# Nanobody substitutions at a glutaredoxin interface

The target is glutaredoxin from Eubacteriales.

Target sequence: MSKKVIVYGNQGCPDCVKLKELFDREGIRYGEVDVLAGLGHFKKFLLLRDTHKEAFGPIIAQGKIGIPAVVVDDTDVYAELKADEADLSLFR

Starting nanobody sequence: QVQLQESGGGLVQAGGSLRLSCAASGSKRVPPRMGWYRQAPGKQREFVAISMLSKDVYAGSVKGRFTISRDNAKNTVYLQMNSLEPEDTAVYYCNVFKRVRNYWGQGTQVTVSA

Computed backbone of the complex, before any changes:
Amino acid sequence: MSKKVIVYGNQGCPDCVKLKELFDREGIRYGEVDVLAGLGHFKKFLLLRDTHKEAFGPIIAQGKIGIPAVVVDDTDVYAELKADEADLSLFR
Amino acid sequence: QVQLQESGGGLVQAGGSLRLSCAASGSKRVPPRMGWYRQAPGKQREFVAISMLSKDVYAGSVKGRFTISRDNAKNTVYLQMNSLEPEDTAVYYCNVFKRVRNYWGQGTQVTVSA
């Protein structure tokens, strides 16, 4: 059974582009939330950050946004996921 | 599989100091990210400090009071906690983050009395 994978990001973020290219190449299905598409999407991302301080704490402390952020099965949150660090088994 | 063993917790008066240690075993190489989180009763586990190989990062609430350091030869991370306040009372967890996986220790209790 495939996992539900949602990627929070934006096309202006090079790391987001790299991650999506990796997922596309490896056949990982995912939904996308463009965090800058509008206030609704931005609020959705802020809620993610506000409710997942364990994942985003180090990111916030560094003054970073935390994208791409990947949510698996509505429970597992991976803030600022780098394509070269991704363990793809977590997303299949 | 990484196994983590914390030590150094205890009871201390406000204004006092404690030094936490966490030894990592089962890793072939020095973990690139080792750090500390804490969980107070009824609260979510929160970030405290993380040592990356090139820099250290602190939560705003502990910056200037806590210092993280590491001994890579022993695969051990330390948290020096100074100027402790009752609000620092929590179970402190060692954390290793490797290839998007989190490994956690069992936790060590720190209690700061007024």

All structures and binding outcomes described here are computed predictions, not measurements.

## CDR2 and the interface margins

The predicted effect of Y to H at position 58, in the binder's CDR2 loop, is neutral. Tyrosine only grazes target A61, and histidine does the same, so the smaller, more polar ring probably has little to act on. The starting design remains the baseline, the best design so far and the one against which each variant is judged.

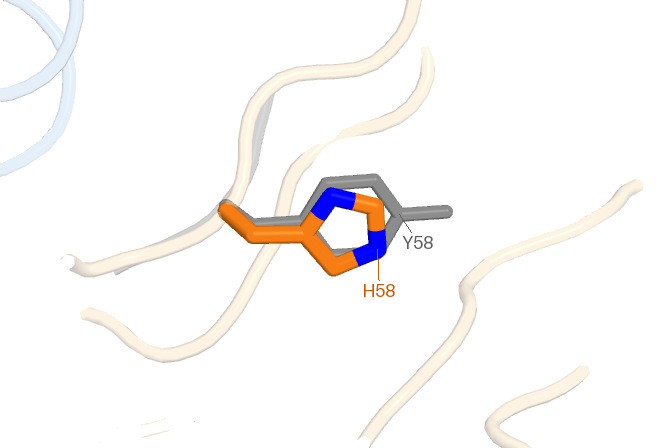
Y to H at binder position 58 is shown with the old side chain gray and the new one orange; target residues, blue in close-ups, are too distant to appear here. Dashes in these pictures mark polar contacts in a single prediction; the text counts only contacts that most of the models share.

Y to F at position 58 makes predicted binding essentially no different. Phenylalanine keeps the ring and its marginal contact with target A61, which suggests that the tyrosine hydroxyl contributes little. The substitution is not kept.

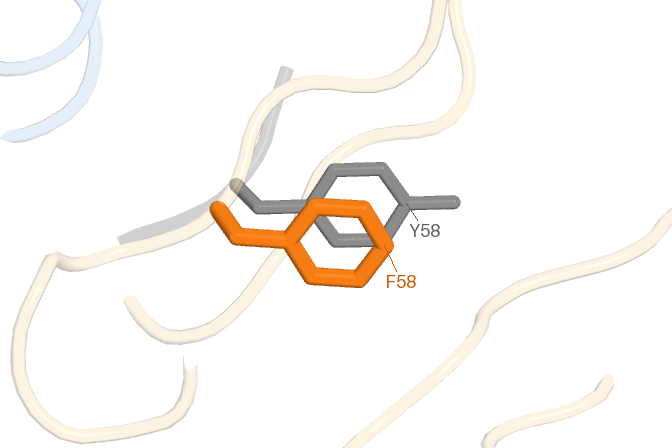
Y to F at binder position 58 is shown with no target residue near enough to draw.

With K to H at position 55 and R to I at position 99, the binder is predicted to hold the target far less tightly. In the baseline, K55 hydrogen-bonds to target Q62, while R99 in CDR3 brushes target E85, A86 and D87. The variant cannot be placed reliably, so its contacts are unknown. Losing the reach of lysine, or a positive charge beside the acidic target loop, could be responsible. Neither substitution is kept.

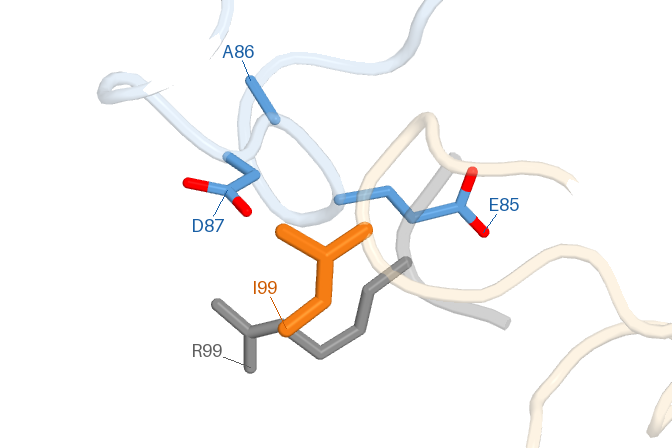
R to I at binder position 99 is shown with target E85, A86 and D87.

## CDR1 and target E85

The effect of R to K at position 33 on computed binding is favorable. R33 forms a salt bridge with target E85, whereas K33 has no consistent target contact in this model. Lysine retains the positive charge on a smaller end group, but the contacts do not explain the gain. This variant becomes the baseline.

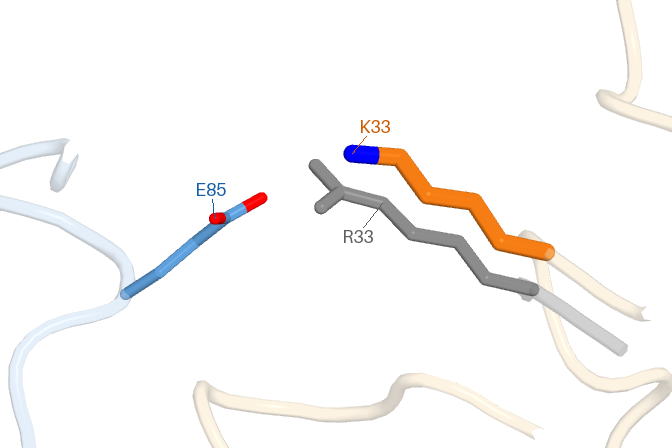
R to K at binder position 33 is shown with target E85.

## CDR2 and CDR3 across the target's helix and loop

V to M at position 57, together with R to K at position 101, makes predicted binding much weaker. Binder V57 rests against target A61 and Q62 on a helix, and binder R101 forms a salt bridge with target D87. The variant has no dependable binding geometry. Methionine may be too long for the helical surface, or lysine may fail to reproduce the hydrogen bonding of arginine, but the two effects cannot be separated. The baseline stands.

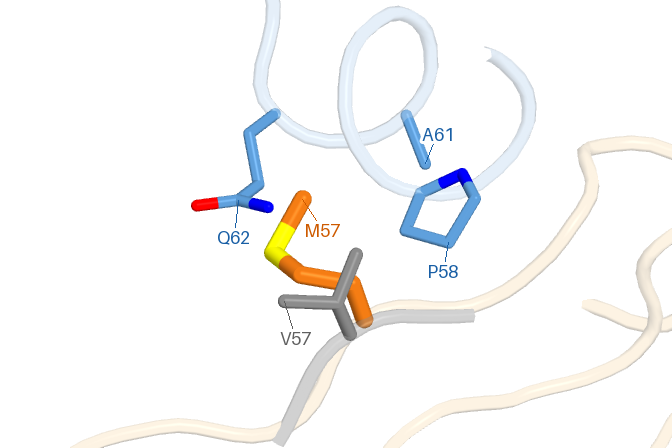
V to M at binder position 57 is shown with target P58, A61 and Q62.

With Y to R at position 58 and R to G at position 101, the binder is expected to bind less tightly. Its placement is uncertain, leaving the new contacts unresolved. Y58 only skims target A61, whereas R101 makes a salt bridge with target D87 that glycine cannot form. That loss is a plausible cause, although arginine at position 58 is not tested alone. Both substitutions are dropped.

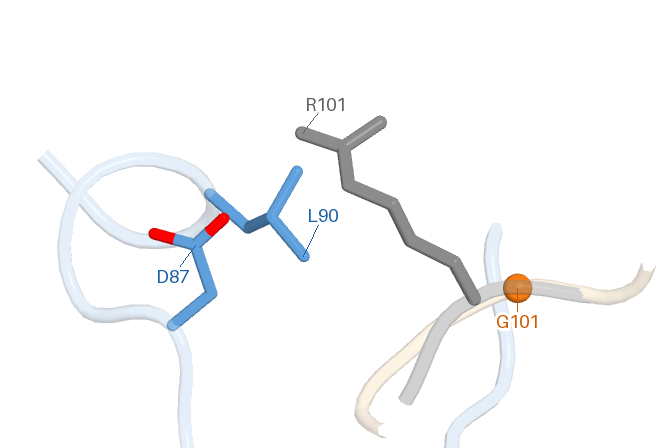
R to G at binder position 101 is shown with target D87 and L90.

The modelled effect of M to W at position 52 is strongly detrimental. Methionine makes only slight contact with target Q62, and the tryptophan variant yields no trustworthy complex. Because this substitution stands alone, it shows that a lightly contacting position can still matter. The large, rigid indole may crowd the target helix or distort CDR2. The baseline keeps M52.

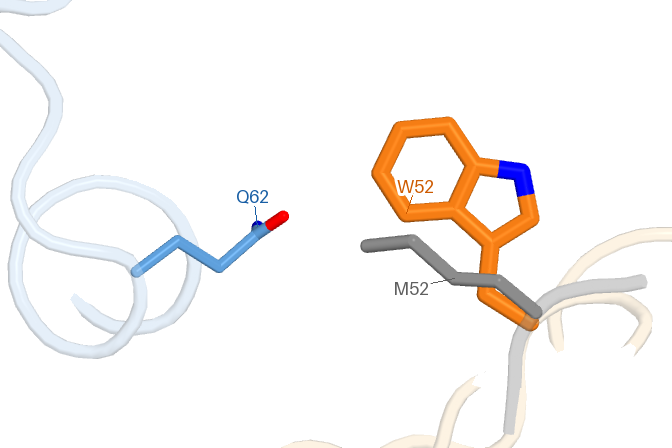
M to W at binder position 52 is shown with target Q62.

Combining V to G at position 57, Y to H at position 58, R to K at position 99 and V to A at position 100 makes predicted binding weaker. G57 gives up valine's packing against target A61 and Q62 and merely brushes A61. A100 likewise trades packing on target L81 for scattered light contacts, while positions 58 and 99 remain peripheral.

Elsewhere, binder K33 gains a salt bridge with target E85, binder I50 packs against target P58, and binder R101 hydrogen-bonds to target S89, but binder K55 loses its hydrogen bond to target Q62. The lost packing and hydrogen bond may outweigh these gains, though no single substitution can be blamed. None is carried forward from this variant.

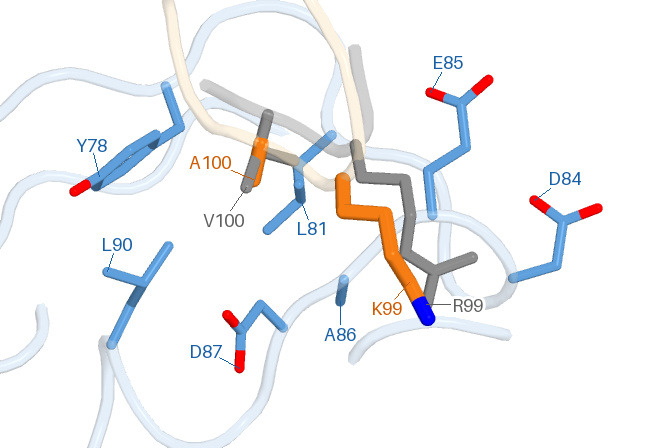
V to A at binder position 100 and R to K at position 99 are shown with target Y78, L81, D84, E85, A86, D87 and L90.

With Y to G at position 58, the modelled binder appears to bind about as tightly as the baseline. The faint contact with target A61 persists without a side chain. As with histidine and phenylalanine, the result suggests that this side chain does little at the interface. Y58 stays.

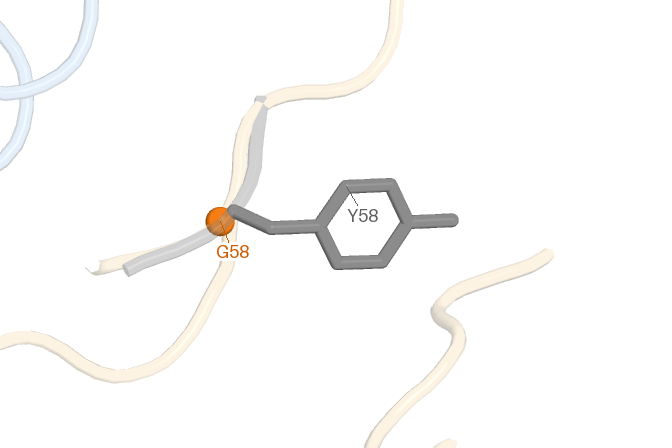
Y to G at binder position 58 is shown with no target residue within drawing range.

## CDR3 and the target surface from Y78 to L90

The predicted effect of V to A at position 100 with R to H at position 101 is favorable. Where V100 packs against target L81, A100 lies against target Y78 and forms a backbone-to-backbone hydrogen bond with target E85. H101 replaces the salt bridge to target D87 with a hydrogen bond and packs against target D87 and L90.

Binder K33 also gains a salt bridge with target E85, and binder R99 hydrogen-bonds to the backbone of target A86, although binder K55 now approaches the like charge of target K64. The smaller pair of side chains may let CDR3 settle closer to the target loop. Both substitutions enter the baseline.

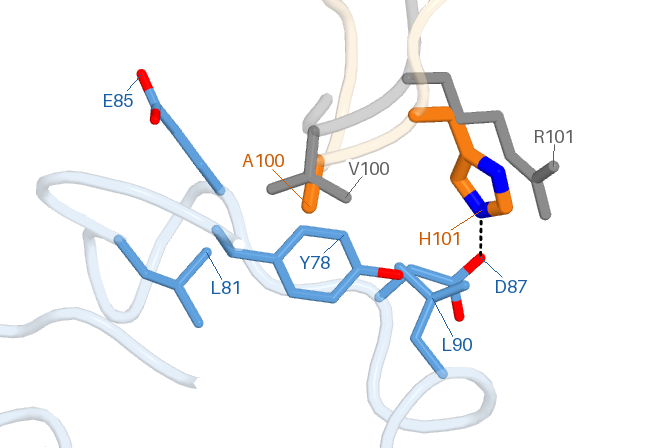
V to A at binder position 100 and R to H at position 101 are shown with target Y78, L81, E85, D87 and L90.

Together, P to L at position 31, P to K at position 32, M to L at position 52 and F to Y at position 97 make predicted binding stronger. Positions 31 and 32 have no stable target contact before or after. L52 grazes target Q62 as methionine does, and the light contact of position 97 shifts from target E85 to A79 and L81.

Binder R99 now packs against target E85, and binder K55 is no longer close to target K64, but binder A100 loses its backbone hydrogen bond. Reduced charge repulsion may help, as may freeing CDR1 from the backbone constraints of proline, but the gain cannot be assigned to one substitution. All four join the baseline.

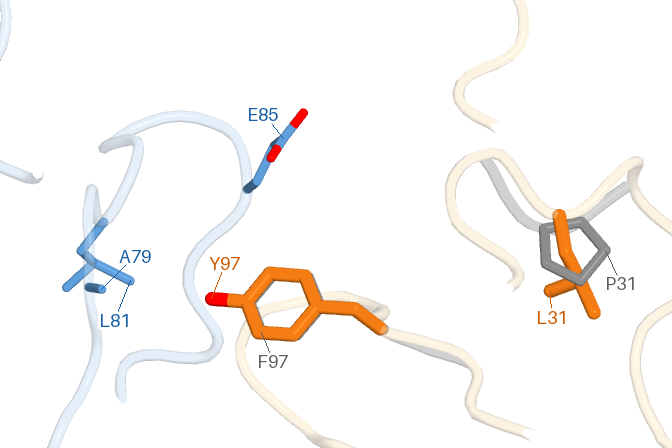
F to Y at binder position 97 and P to L at position 31 are shown with target A79, L81 and E85.

With Y to R at position 97 and H to R at position 101, the binder is predicted to bind about as tightly as before. R97 replaces glancing contacts with a hydrogen bond to the backbone of target A79. R101 exchanges histidine's hydrogen bond and packing at target D87 for a salt bridge, hydrogen-bonds to target S89 and still lies against target L90. Binder A100 regains its backbone bond to target E85. The cost of ordering and desolvating the arginines may offset these polar gains. The baseline is unchanged.

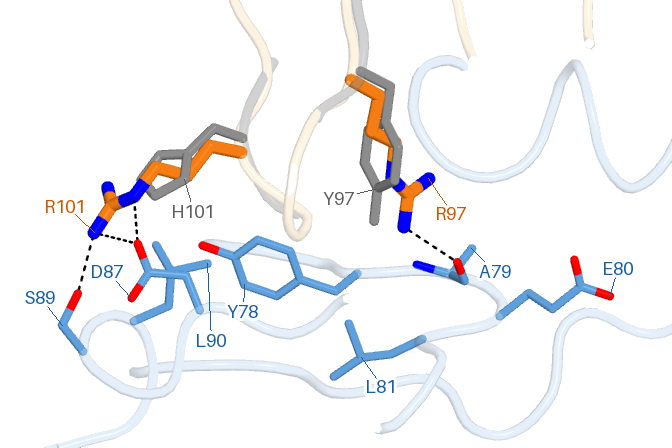
H to R at binder position 101 and Y to R at position 97 are shown with target Y78, A79, E80, L81, D87, S89 and L90.

## CDR2 near target Q62, and CDR3 position 100

The computed effect of L to E at position 52 with A to K at position 100 is strongly detrimental. E52 loses leucine's light contact with target Q62. K100 gives up alanine's packing on target Y78 to lie along target E85, A86 and D87, hydrogen-bonding to the A86 backbone.

Target E85 loses its salt bridge with binder K33 and its packing with binder R99. In the binder framework, Y37 loses its hydrogen bond to the backbone of target E54, while Q44 gains one to the backbone of target T51. Such widespread changes suggest that one or both new charges shift the whole binder. Neither is kept.

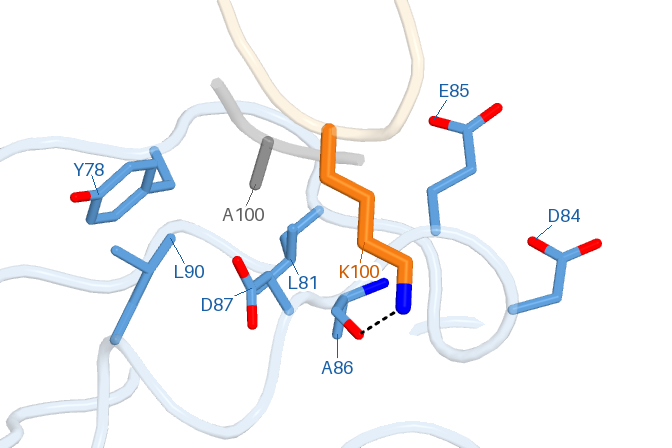
A to K at binder position 100 is shown with target Y78, L81, D84, E85, A86, D87 and L90.

I to L at position 50 with L to I at position 52 leaves predicted binding about the same. Position 50 still skims target P58 and now also Q62, while position 52 keeps its slight contact with Q62. The salt bridge from binder K33 to target E85 disappears without an evident net cost. Both substitutions preserve size and hydrophobicity, which probably explains the tolerance. The baseline retains I50 and L52.

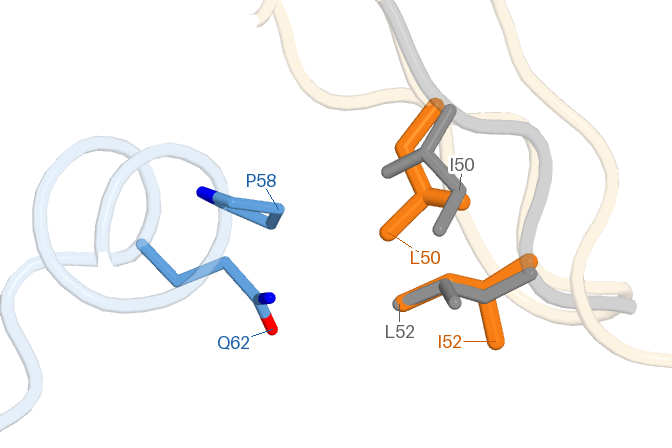
I to L at binder position 50 and L to I at position 52 are shown with target P58 and Q62.

With L to E at position 52 and V to K at position 57, the binder is expected to bind far less tightly. Baseline L52 brushes target Q62 and V57 packs against target A61 and Q62, but the variant's placement is too uncertain to assign contacts. Charged groups may be costly to bury against this uncharged patch of helix. Both variants containing E52 fare badly, as do all that replace V57, yet neither change is ever isolated. The baseline stands.

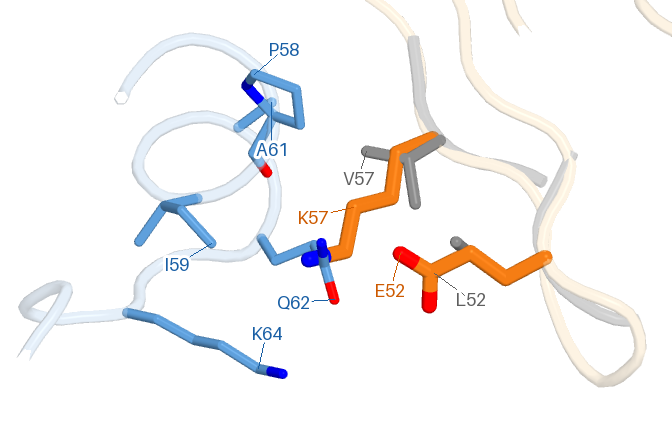
V to K at binder position 57 and L to E at position 52 are shown with the variant laid onto the baseline pose, beside target P58, I59, A61, Q62 and K64.

## CDR1 and CDR3 around target E85 and D87

The predicted effect of K to N at position 33 with A to L at position 100 is strongly detrimental. L100 extends alanine's packing on target Y78 to target L81, L90 and F91. However, N33 lacks lysine's salt bridge with target E85 and finds no lasting contact. Binder R99 also loses its packing against target E85 and D87 and its backbone hydrogen bond with D87. The missing charge, the bulkier leucine or both may loosen the hold on the acidic loop despite the added hydrophobic contact. Both substitutions are dropped.

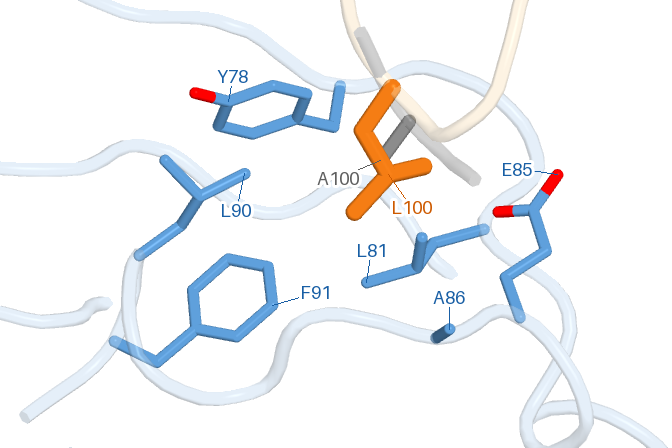
A to L at binder position 100 is shown with target Y78, L81, E85, A86, L90 and F91.

R to Y at position 99 with H to R at position 101 makes modelled binding weaker. Y99 still packs against target E85 but lacks arginine's packing and backbone hydrogen bond at target D87. R101 again replaces histidine's D87 contacts with a salt bridge, hydrogen-bonds to target S89 and stays against target L90, while binder A100 recovers its backbone bond to target E85. Since R101 makes the same contacts in a neutral variant, Y99 is the likelier cause, though it is not tested alone. Neither substitution is kept.

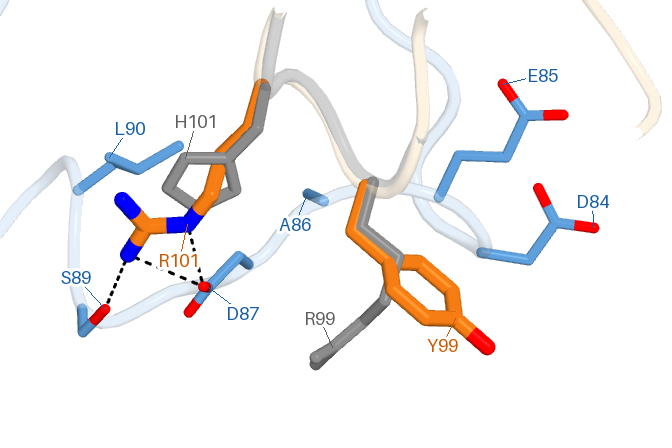
R to Y at binder position 99 and H to R at position 101 are shown with target D84, E85, A86, D87, S89 and L90.

## The whole interface

The best design overall carries L31, K32, K33, L52, Y97, A100 and H101. Its predicted binding is far better than that of the starting design, and its interface is modelled with confidence.

Final nanobody sequence: QVQLQESGGGLVQAGGSLRLSCAASGSKRVLKKMGWYRQAPGKQREFVAISLLSKDVYAGSVKGRFTISRDNAKNTVYLQMNSLEPEDTAVYYCNVYKRAHNYWGQGTQVTVSA

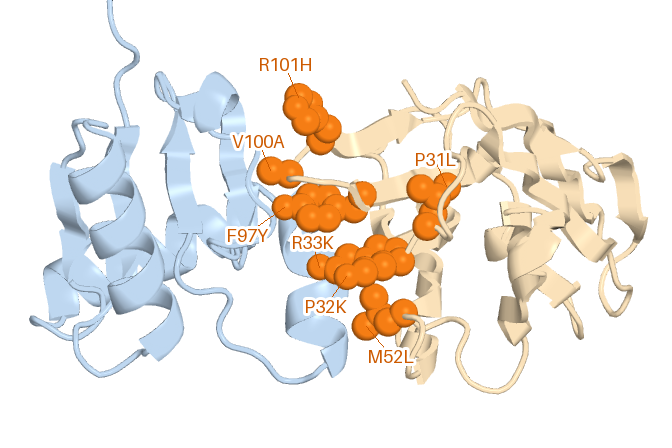
The final complex is shown with the target pale blue, the binder pale orange and the side chains that differ from the start as orange spheres.

On the target's helical surface, the predictions favor preserving the starting contacts. Binder Y37, R45 and W104 engage target E54 through a hydrogen bond to its backbone, a salt bridge and packing, and binder F47 covers target G57, P58 and A61, although these framework positions are never varied. In CDR2, the favored arrangement has a long hydrogen-bond donor at 55 for target Q62, a compact hydrophobic residue at 57 and medium aliphatic residues at 50 and 52. Position 58 tolerates H, F or G.

At the target's acidic loop, the predictions favor lysine at binder position 33 near target E85, and arginine at 99 along target E85 and D87. They pair a small residue at 100, against target Y78, with a residue at 101 that can hydrogen-bond to target D87 and pack against target L90, namely histidine or, in some contexts, arginine.

The clearest substitution to avoid is tryptophan at binder position 52. On the less direct evidence of combined substitutions, the predictions also disfavor glutamate at 52, replacing K55 or V57, lysine or leucine at 100, glycine at 101, and removing the positive charge at 33 or 99.